# Nanobody variants against the Varibaculum ribonuclease P protein

The starting design is a 119-residue nanobody that sits across helices, strands and loops of the protein component of Varibaculum ribonuclease P. All structures here are modeled, so every effect on binding is a prediction rather than a measurement.

Target sequence: MLPQANRLKKSADFSQVFRRGNSAGNQLMVVHHLPDQLGTAEPLVGFVVPKRNLPRAVDRNRIKRQLRALSAGRIQKFGSGSITVVRALGKAKNASYPQLGAALDQALARAQAKGKK

Starting nanobody: EVQLVESGGGLVQPGRSLTLSCAASGFTVYYSYMGWYRQAPGKQRELVAAIDLDEINYADSVKGRFTISRDNAKNSIYLQMNSLRPEDTALYYCARDDSAYFEGGETVWGQGTQVTVSS

Computed backbone of the complex, before any changes:
Amino acid sequence: MLPQANRLKKSADFSQVFRRGNSAGNQLMVVHHLPDQLGTAEPLVGFVVPKRNLPRAVDRNRIKRQLRALSAGRIQKFGSGSITVVRALGKAKNASYPQLGAALDQALARAQAKGKK
Amino acid sequence: EVQLVESGGGLVQPGRSLTLSCAASGFTVYYSYMGWYRQAPGKQRELVAAIDLDEINYADSVKGRFTISRDNAKNSIYLQMNSLRPEDTALYYCARDDSAYFEGGETVWGQGTQVTVSS
């Protein structure tokens, strides 16, 4: 499970990531990533599982749990001081756990690459 | 900084067409919930069309007449307005709407572009 210390919870932080973050996606998810916001603090990761893409609550809860677990295992990849939002898409309900992990790795790396200018 | 700049408004006769453009900077339109909204004098602002990745939605009053589109290379969205009617007269806004994704999400608005449909 993703530790509480790594959970993005505040609406203002979600807004900041969506407003200022670098974004990249695939068929399963979109990653919004904003580096260097918290100095050397632990990265924060938040999750968006929109009802319009995933109308069933059981699917939303399962996908959120899976993404939290995958993020916990990858927490060092997010980078110290970063804030990130992982946004699930409709096809995520049909993806295996390894597929979600690969999609997260791909989208996060691509979003981070956009921040290097 | 996030900016949205609308253009393409004007005065046209009923039945004619206009294309509105919205150029975005400071974020990527493809990964955002983007929409065209309009506000007629004395009325509330209303959604006209929205685009979110592959999903497009239209207000019932404009279905079949208006088309939203996105050009990722130009980081822009467009609204093609055909068969314009006097009741389409309004100030048209481009917006990024984060409230579509989470409670408390912000909406970033452009300045608006006026569309006036009259004889």
């Amino acid at each position: 499970m993703l530790p509480q210390a790594n959970r993005l919870k505040k609406s203002a932080d979600f807004s900041q990531v969506f407003r200022r973050g670098n974004s990249a996606g695939n068929q399963l998810m979109v990653v919004h990533h904003l580096p260097d916001q918290l100095g050397t603090a632990e990265p924060l990761v938040g999750f968006v599982v929109p009802k319009r893409n995933l109308p069933r609550a059981v699917d939303r809860n399962r996908i959120k749990r899976q993404l939290r677990a995958l993020s916990a295992g990858r927490i060092q990849k997010f980078g110290s001081g970063s804030i990130t939002v992982v946004r699930a898409l409709g096809k995520a309900k049909n993806a295996s756990y390894p597929q979600l992990g690969a999609a997260l790795d791909q989208a996060l790396a691509r979003a981070q690459a956009k921040g290097k200018k | 900084e996030v900016q949205l700049v609308e253009s393409g408004g004007g005065l046209v006769q009923p039945g004619r067409s206009l294309t509105l453009s919205c150029a975005a900077s400071g974020f990527t339109v493809y990964y955002s919930y983007m929409g065209w909204y309009r506000q007629a004098p004395g009325k509330q602002r209303e959604l006209v069309a929205a685009i979110d990745l592959d999903e497009i939605n239209y207000a019932d009053s404009v279905k079949g007449r208006f088309t939203i589109s996105r050009d990722n290379a130009k980081n822009s969205i467009y609204l093609q307005m055909n068969s314009l009617r006097p009741e389409d007269t309004a100030l048209y806004y481009c917006a990024r709407d984060d409230s579509a994704y989470f409670e408390g999400g912000e909406t970033v608005w452009g300045q608006g572009t006026q569309v006036t449909v009259s004889s």

Numbering is sequential along each chain, not by an antibody scheme, and every swap is in the binder. Of the three binding loops, CDR1 lies against a target strand at S23 to G25 and reaches target R52. CDR2 meets target R52, R87 and L89, while CDR3 runs along the target helix from S11 to R19 and also contacts R52 and R87.

## The target helix and adjoining strands

The first mutant combines S32R and R96A. Binder S32 has no steady target contact, while binder R96 hydrogen-bonds to the backbone of target F18 and rests against target R19. The pair is predicted to improve binding and is carried forward. R32 now makes the backbone bond and leans on F18, whereas A96 makes no lasting contact. Position 32 may be the better place from which to reach this helix, though neither swap is tested alone.

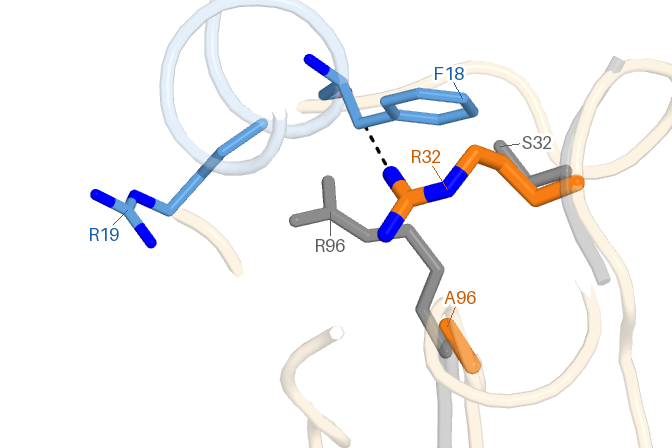
S32R and R96A near target F18 and R19, with old side chains gray, new ones orange and target residues blue. In every panel, a dashed line is a polar contact in that particular model; the description keeps to bonds found in a majority of the models.

Y31S replaces a tyrosine that covers target S23, A24 and V30 and bonds through its backbone to target R87. Predicted affinity falls relative to the best design so far. The mutant cannot be placed reliably, probably because serine is too small to cover the strand surface.

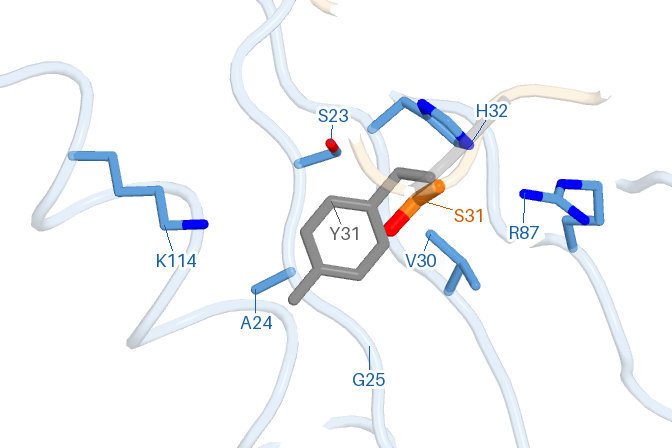
Y31S beside target S23, A24, V30 and R87.

R32I removes the arginine bonded to target F18, and F102H changes a ring lying against target F14 and F18. Computed binding goes down. I32 still touches F18 but cannot supply the hydrogen bond, while H102 keeps both aromatic neighbors and adds target S11. The lost bond or the more polar ring may outweigh contacts gained elsewhere.

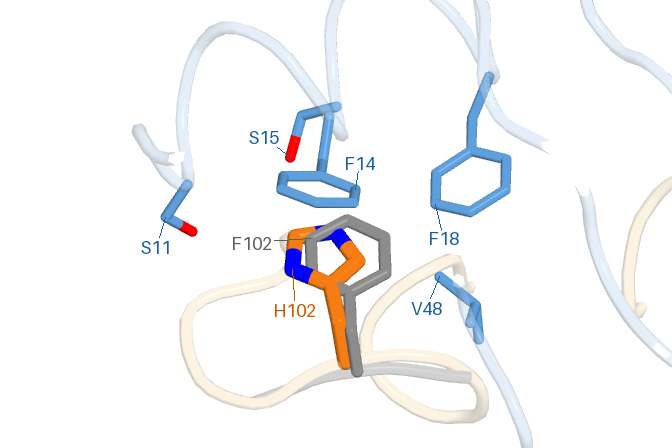
F102H among target S11, F14 and F18.

In the next mutant, D98E lengthens an acid resting on target F18, and F102Y adds a hydroxyl to the ring beside target F14 and F18. Together they are predicted to impair binding. E98 gains a salt bridge to target R19 and Y102 adds target S11 and S15, while binder E55 loses a bridge to target R52 and binder E106 leaves S15. These mixed changes do not clearly explain the result.

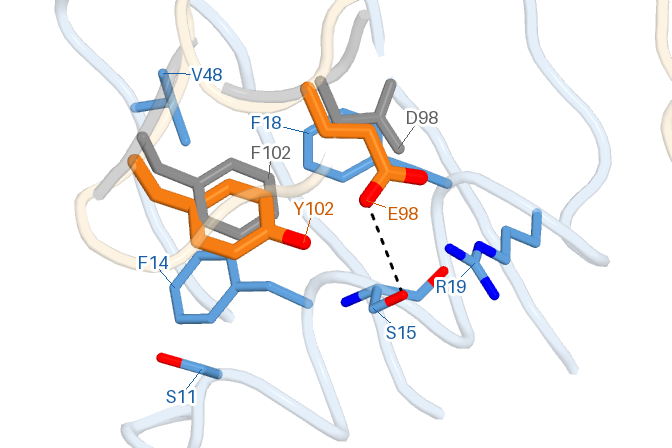
D98E and F102Y near target F14, S15, F18 and R19.

## The target loops and neighboring surfaces

E55G removes the CDR2 glutamate that pairs with target R52. Predicted affinity rises, making this the best design so far. G55 has no steady contact and binder D52 loses its bridge to target R87, but binder D54 now settles against target N53 and L89 and hydrogen-bonds to the G90 backbone. Glycine's flexibility plausibly lets the loop seat its neighbor better.

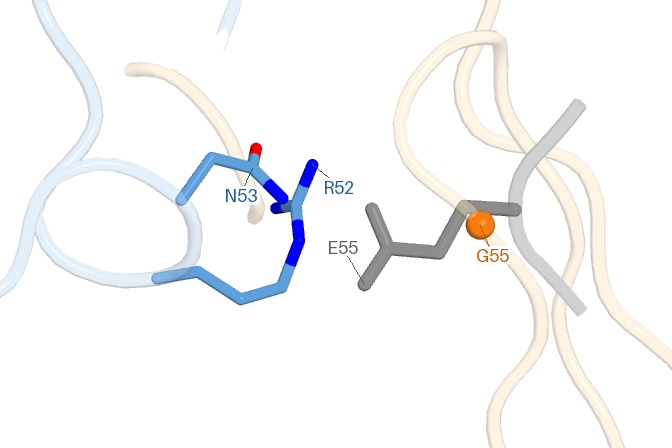
E55G beside target R52 and N53.

Y31A comes with G104A. The tyrosine covers the strands and, in the best design so far, bonds to the backbone of target G25; the glycine only grazes target S11 and S15. Computed binding goes down sharply, and no dependable arrangement emerges. Losing the ring is a likely cause, although alanine could also strain CDR3.

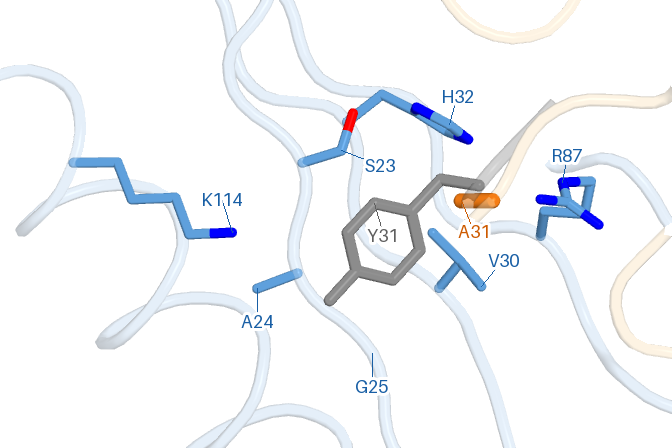
Y31A, overlaid on the earlier pose, near target S23, A24, G25 and V30.

R32F and D54S replace two residues bonded to the target backbone, at F18 and G90 respectively. A large fall in predicted affinity follows, with the nanobody's position left uncertain. Phenylalanine cannot donate arginine's hydrogen bond, and serine may be too short to stand in for aspartate, so either could be responsible.

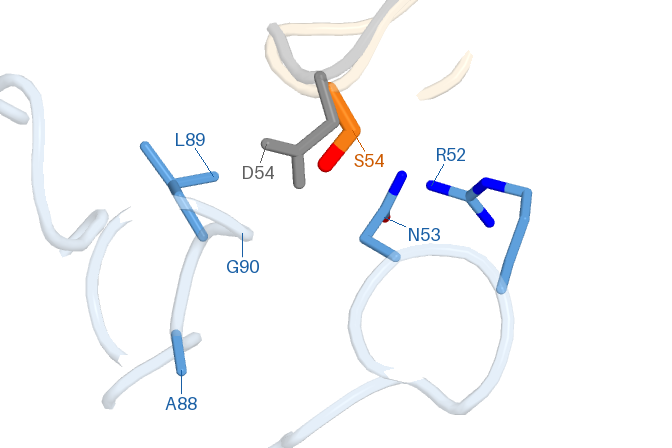
D54S, overlaid on the earlier pose, near target N53, L89 and G90.

Y33Q alone changes the tyrosine lying against target R52. It is predicted to impair binding severely, and the model finds no convincing placement. A flat aromatic ring makes a good partner for arginine, a role that flexible glutamine probably cannot fill.

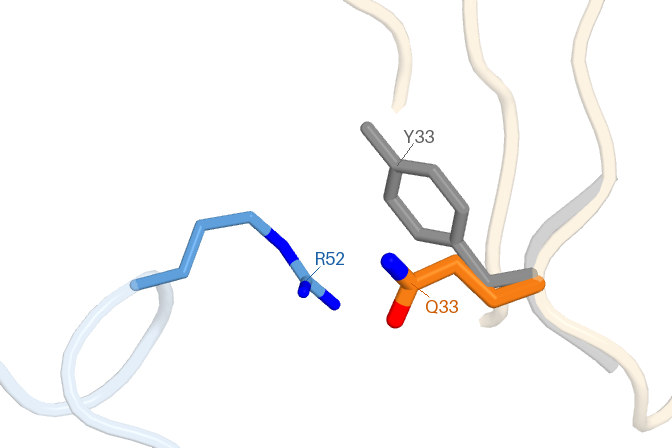
Y33Q on the earlier pose, beside target R52.

Y31K and F102L exchange the ring on the target strands and the ring against target F14, S15 and F18. Predicted affinity falls steeply, and the complex is too uncertain for contacts to be read. Lysine adds charge and leucine stays hydrophobic, but neither offers the flat face these sites seem to prefer.

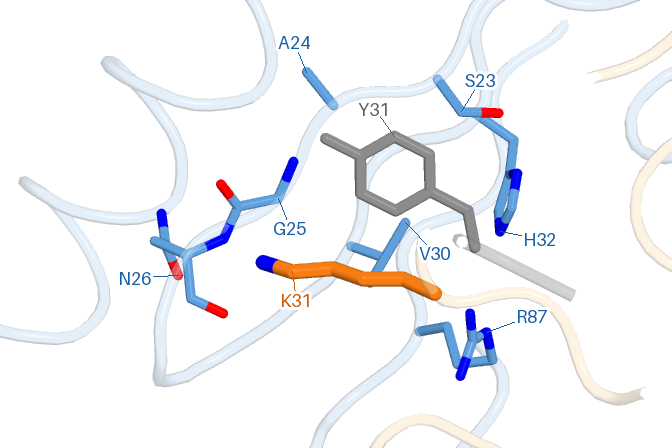
Y31K on the earlier pose, near target S23, A24, G25 and V30.

Another mutant pairs Y31I, at the same strand contact, with A100W, where the binder backbone bonds to target R52. Computed binding goes far down, without a well-defined complex. Hydrophobicity alone may not suffice at position 31, or tryptophan may crowd the R52 site.

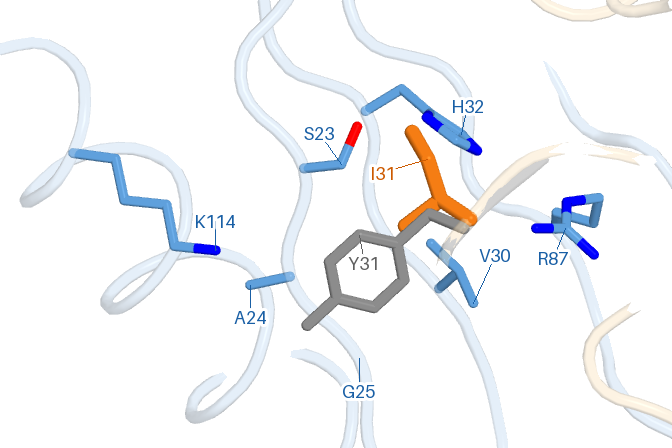
Y31I laid onto the earlier pose, near target S23, A24 and V30.

G26D puts an acid at a CDR1 position that only brushes target R19. Predicted affinity is essentially unchanged, and the swap is not kept. D26 remains just as marginal, apparently too peripheral to form a useful charge pair.

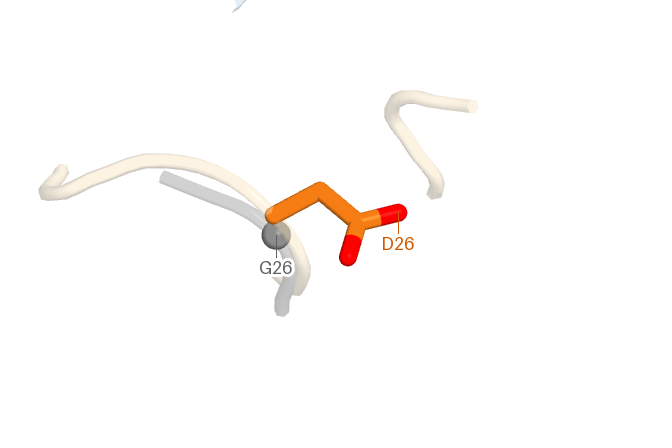
G26D, with no target residue close enough to be drawn.

L53W and D54V alter adjacent residues that both touch target L89, with D54 also engaging target N53 and G90. The combination is predicted to impair binding greatly. No trustworthy pose results; the bulk of tryptophan or valine's lack of a polar group could unseat CDR2.

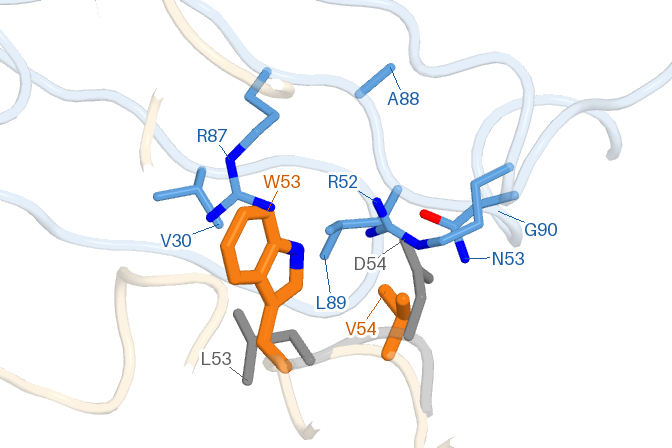
L53W and D54V on the earlier pose, near target N53, L89 and G90.

R32F returns, now with Y101I. Both original residues contact target F18, and Y101 also touches target P50 and hydrogen-bonds to target R87. Computed binding goes down markedly, leaving the docking unresolved. Neither new side chain can form hydrogen bonds, a plausible cause that cannot be assigned to one swap.

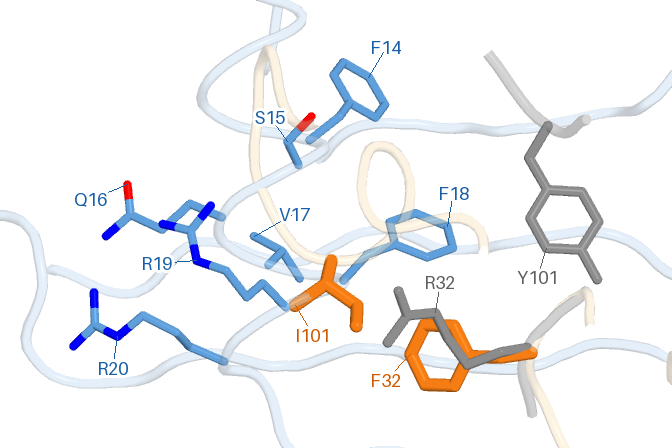
R32F and Y101I on the earlier pose, near target F14, F18 and R19.

D52E lengthens the binder acid paired with target R52, while A96R restores arginine where alanine has no steady contact. Predicted affinity rises substantially, and both swaps join the best design so far. E52 keeps the salt bridge, R96 makes no lasting target contact, and binder Y101 now reaches target V48. The contacts hardly explain so large a gain; better bridge geometry or support for CDR3 are possibilities.

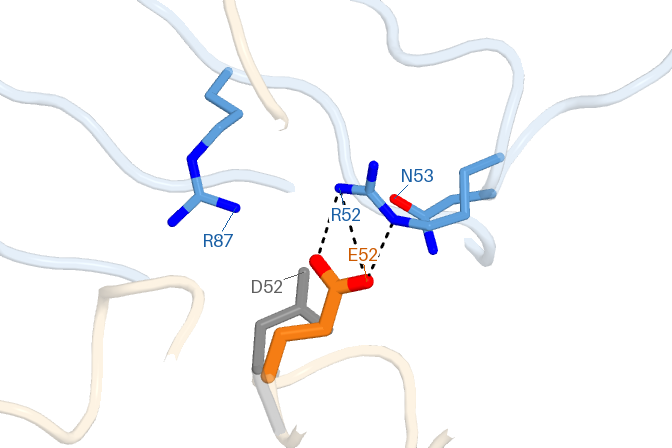
D52E near target R52, N53 and R87.

## CDR2 and the CDR3 contacts along the helix

D54V and G104T change the aspartate against target N53, L89 and G90 and the glycine skimming target S11 and S15. The fall in predicted affinity is large, and the binder has no reliable placement. Valine cannot keep a side-chain bond to G90, though branched threonine might also distort CDR3.

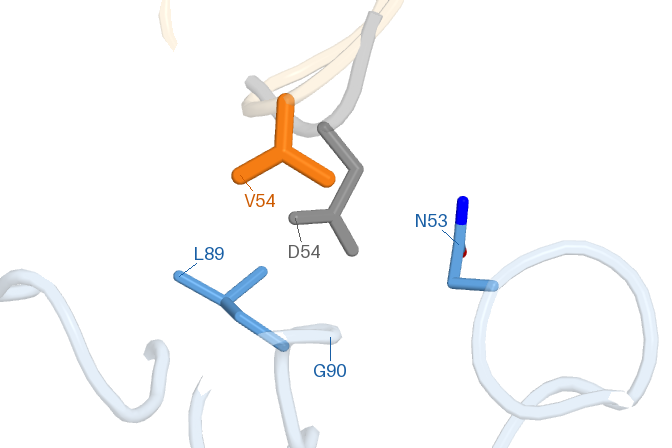
D54V laid onto the earlier pose, beside target N53, L89 and G90.

D54S shortens the same aspartate, and F102W enlarges the ring on target F14, S15 and F18. Computed binding goes down steeply. S54 retains only a glancing contact with target N53. W102 reaches further, to target S11 and V48, but binder Y101 loses target F18, V48 and its bond to R87. The larger ring may displace its neighbor while CDR2 also loosens.

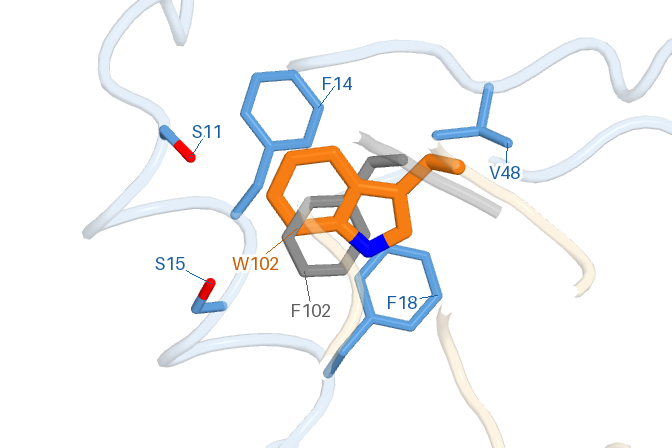
F102W among target S11, F14, S15, F18 and V48.

Y101Q and F102T remove adjacent rings, the first contacting target F18, V48 and R87, the second target F14, S15 and F18. This mutant is predicted to impair binding strongly. Q101 loses V48 and the R87 hydrogen bond, T102 touches only F18, and binder E103 releases target S11. Smaller polar side chains probably leave this largely hydrophobic patch poorly covered.

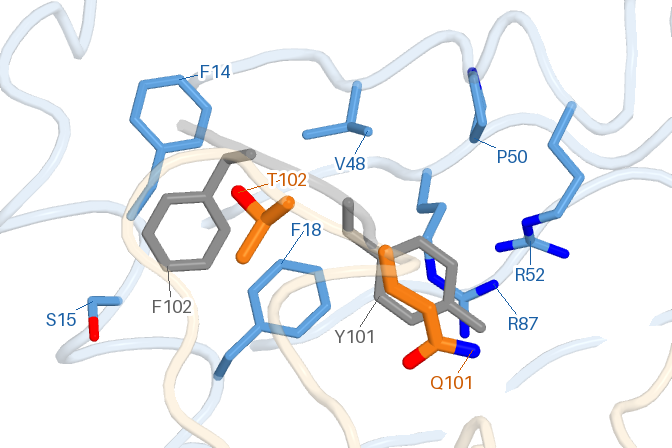
Y101Q and F102T near target F14, F18, V48 and R87.

E52I replaces the acid bridging to target R52, and E103N changes a residue whose backbone bonds to target S11. Predicted affinity falls a long way, and no clear binding mode remains. The lost salt bridge is the likelier cause, since asparagine could in principle keep a backbone bond, but the swaps are not separated.

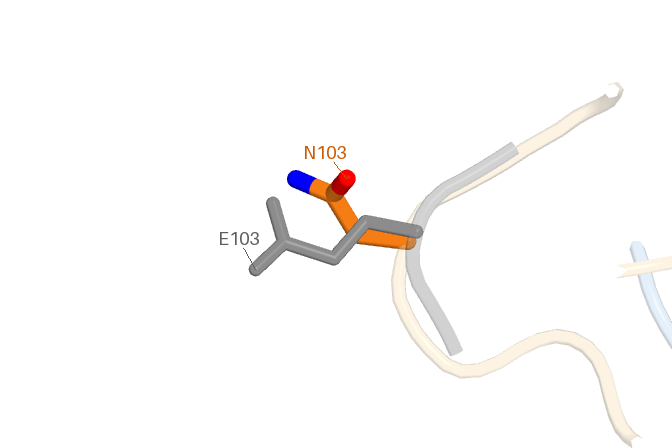
E103N on the earlier pose, with no target residue close enough to be drawn.

F102Y, this time alone, modifies the ring against target F14, S15 and F18. Computed binding stays about level, so phenylalanine is retained. Y102 keeps those contacts and adds a hydrogen bond to the S15 backbone without evident benefit. This points toward D98E as the liability in the earlier pair, although the backgrounds differ.

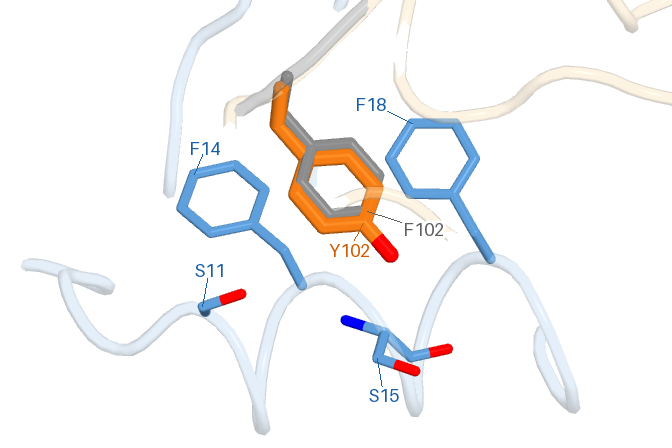
F102Y beside target S11, F14, S15 and F18.

## The interface as a whole

The best design overall carries S32R, D52E and E55G, with position 96 back at its starting arginine. Its predicted affinity is far above that of the start, and its interface is modeled with confidence.

Final nanobody: EVQLVESGGGLVQPGRSLTLSCAASGFTVYYRYMGWYRQAPGKQRELVAAIELDGINYADSVKGRFTISRDNAKNSIYLQMNSLRPEDTALYYCARDDSAYFEGGETVWGQGTQVTVSS

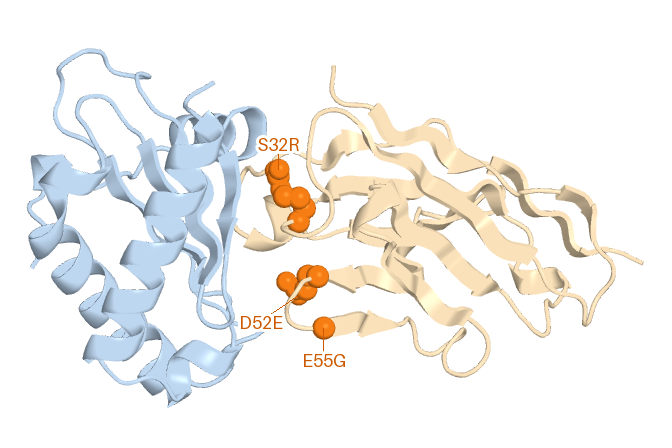
The final complex, with the target pale blue, the binder pale orange and side chains that differ from the start as orange spheres.

The predictions favor binder tyrosines at 31, over the target strands, and at 33, against target R52, along with glycine at 55. Single swaps support each of these. Evidence from paired swaps also favors binder R32 reaching the target F18 backbone, E52 opposite target R52 in combination with binder R96, and D54 against target N53, L89 and G90. In CDR3, the preferred arrangement is Y101 spanning target F18, V48 and R87, with phenylalanine or tyrosine at 102 on the helix.

The predictions disfavor mutants that strip these rings, remove the acids at binder 52 or 54, or make position 32 hydrophobic. Tryptophan at binder 53, 100 or 102 also merits caution, although each appears only with another swap. Extra contacts alone do not ensure higher predicted affinity: this target seems to favor rings of fitting size and polar groups that leave their neighbors well seated.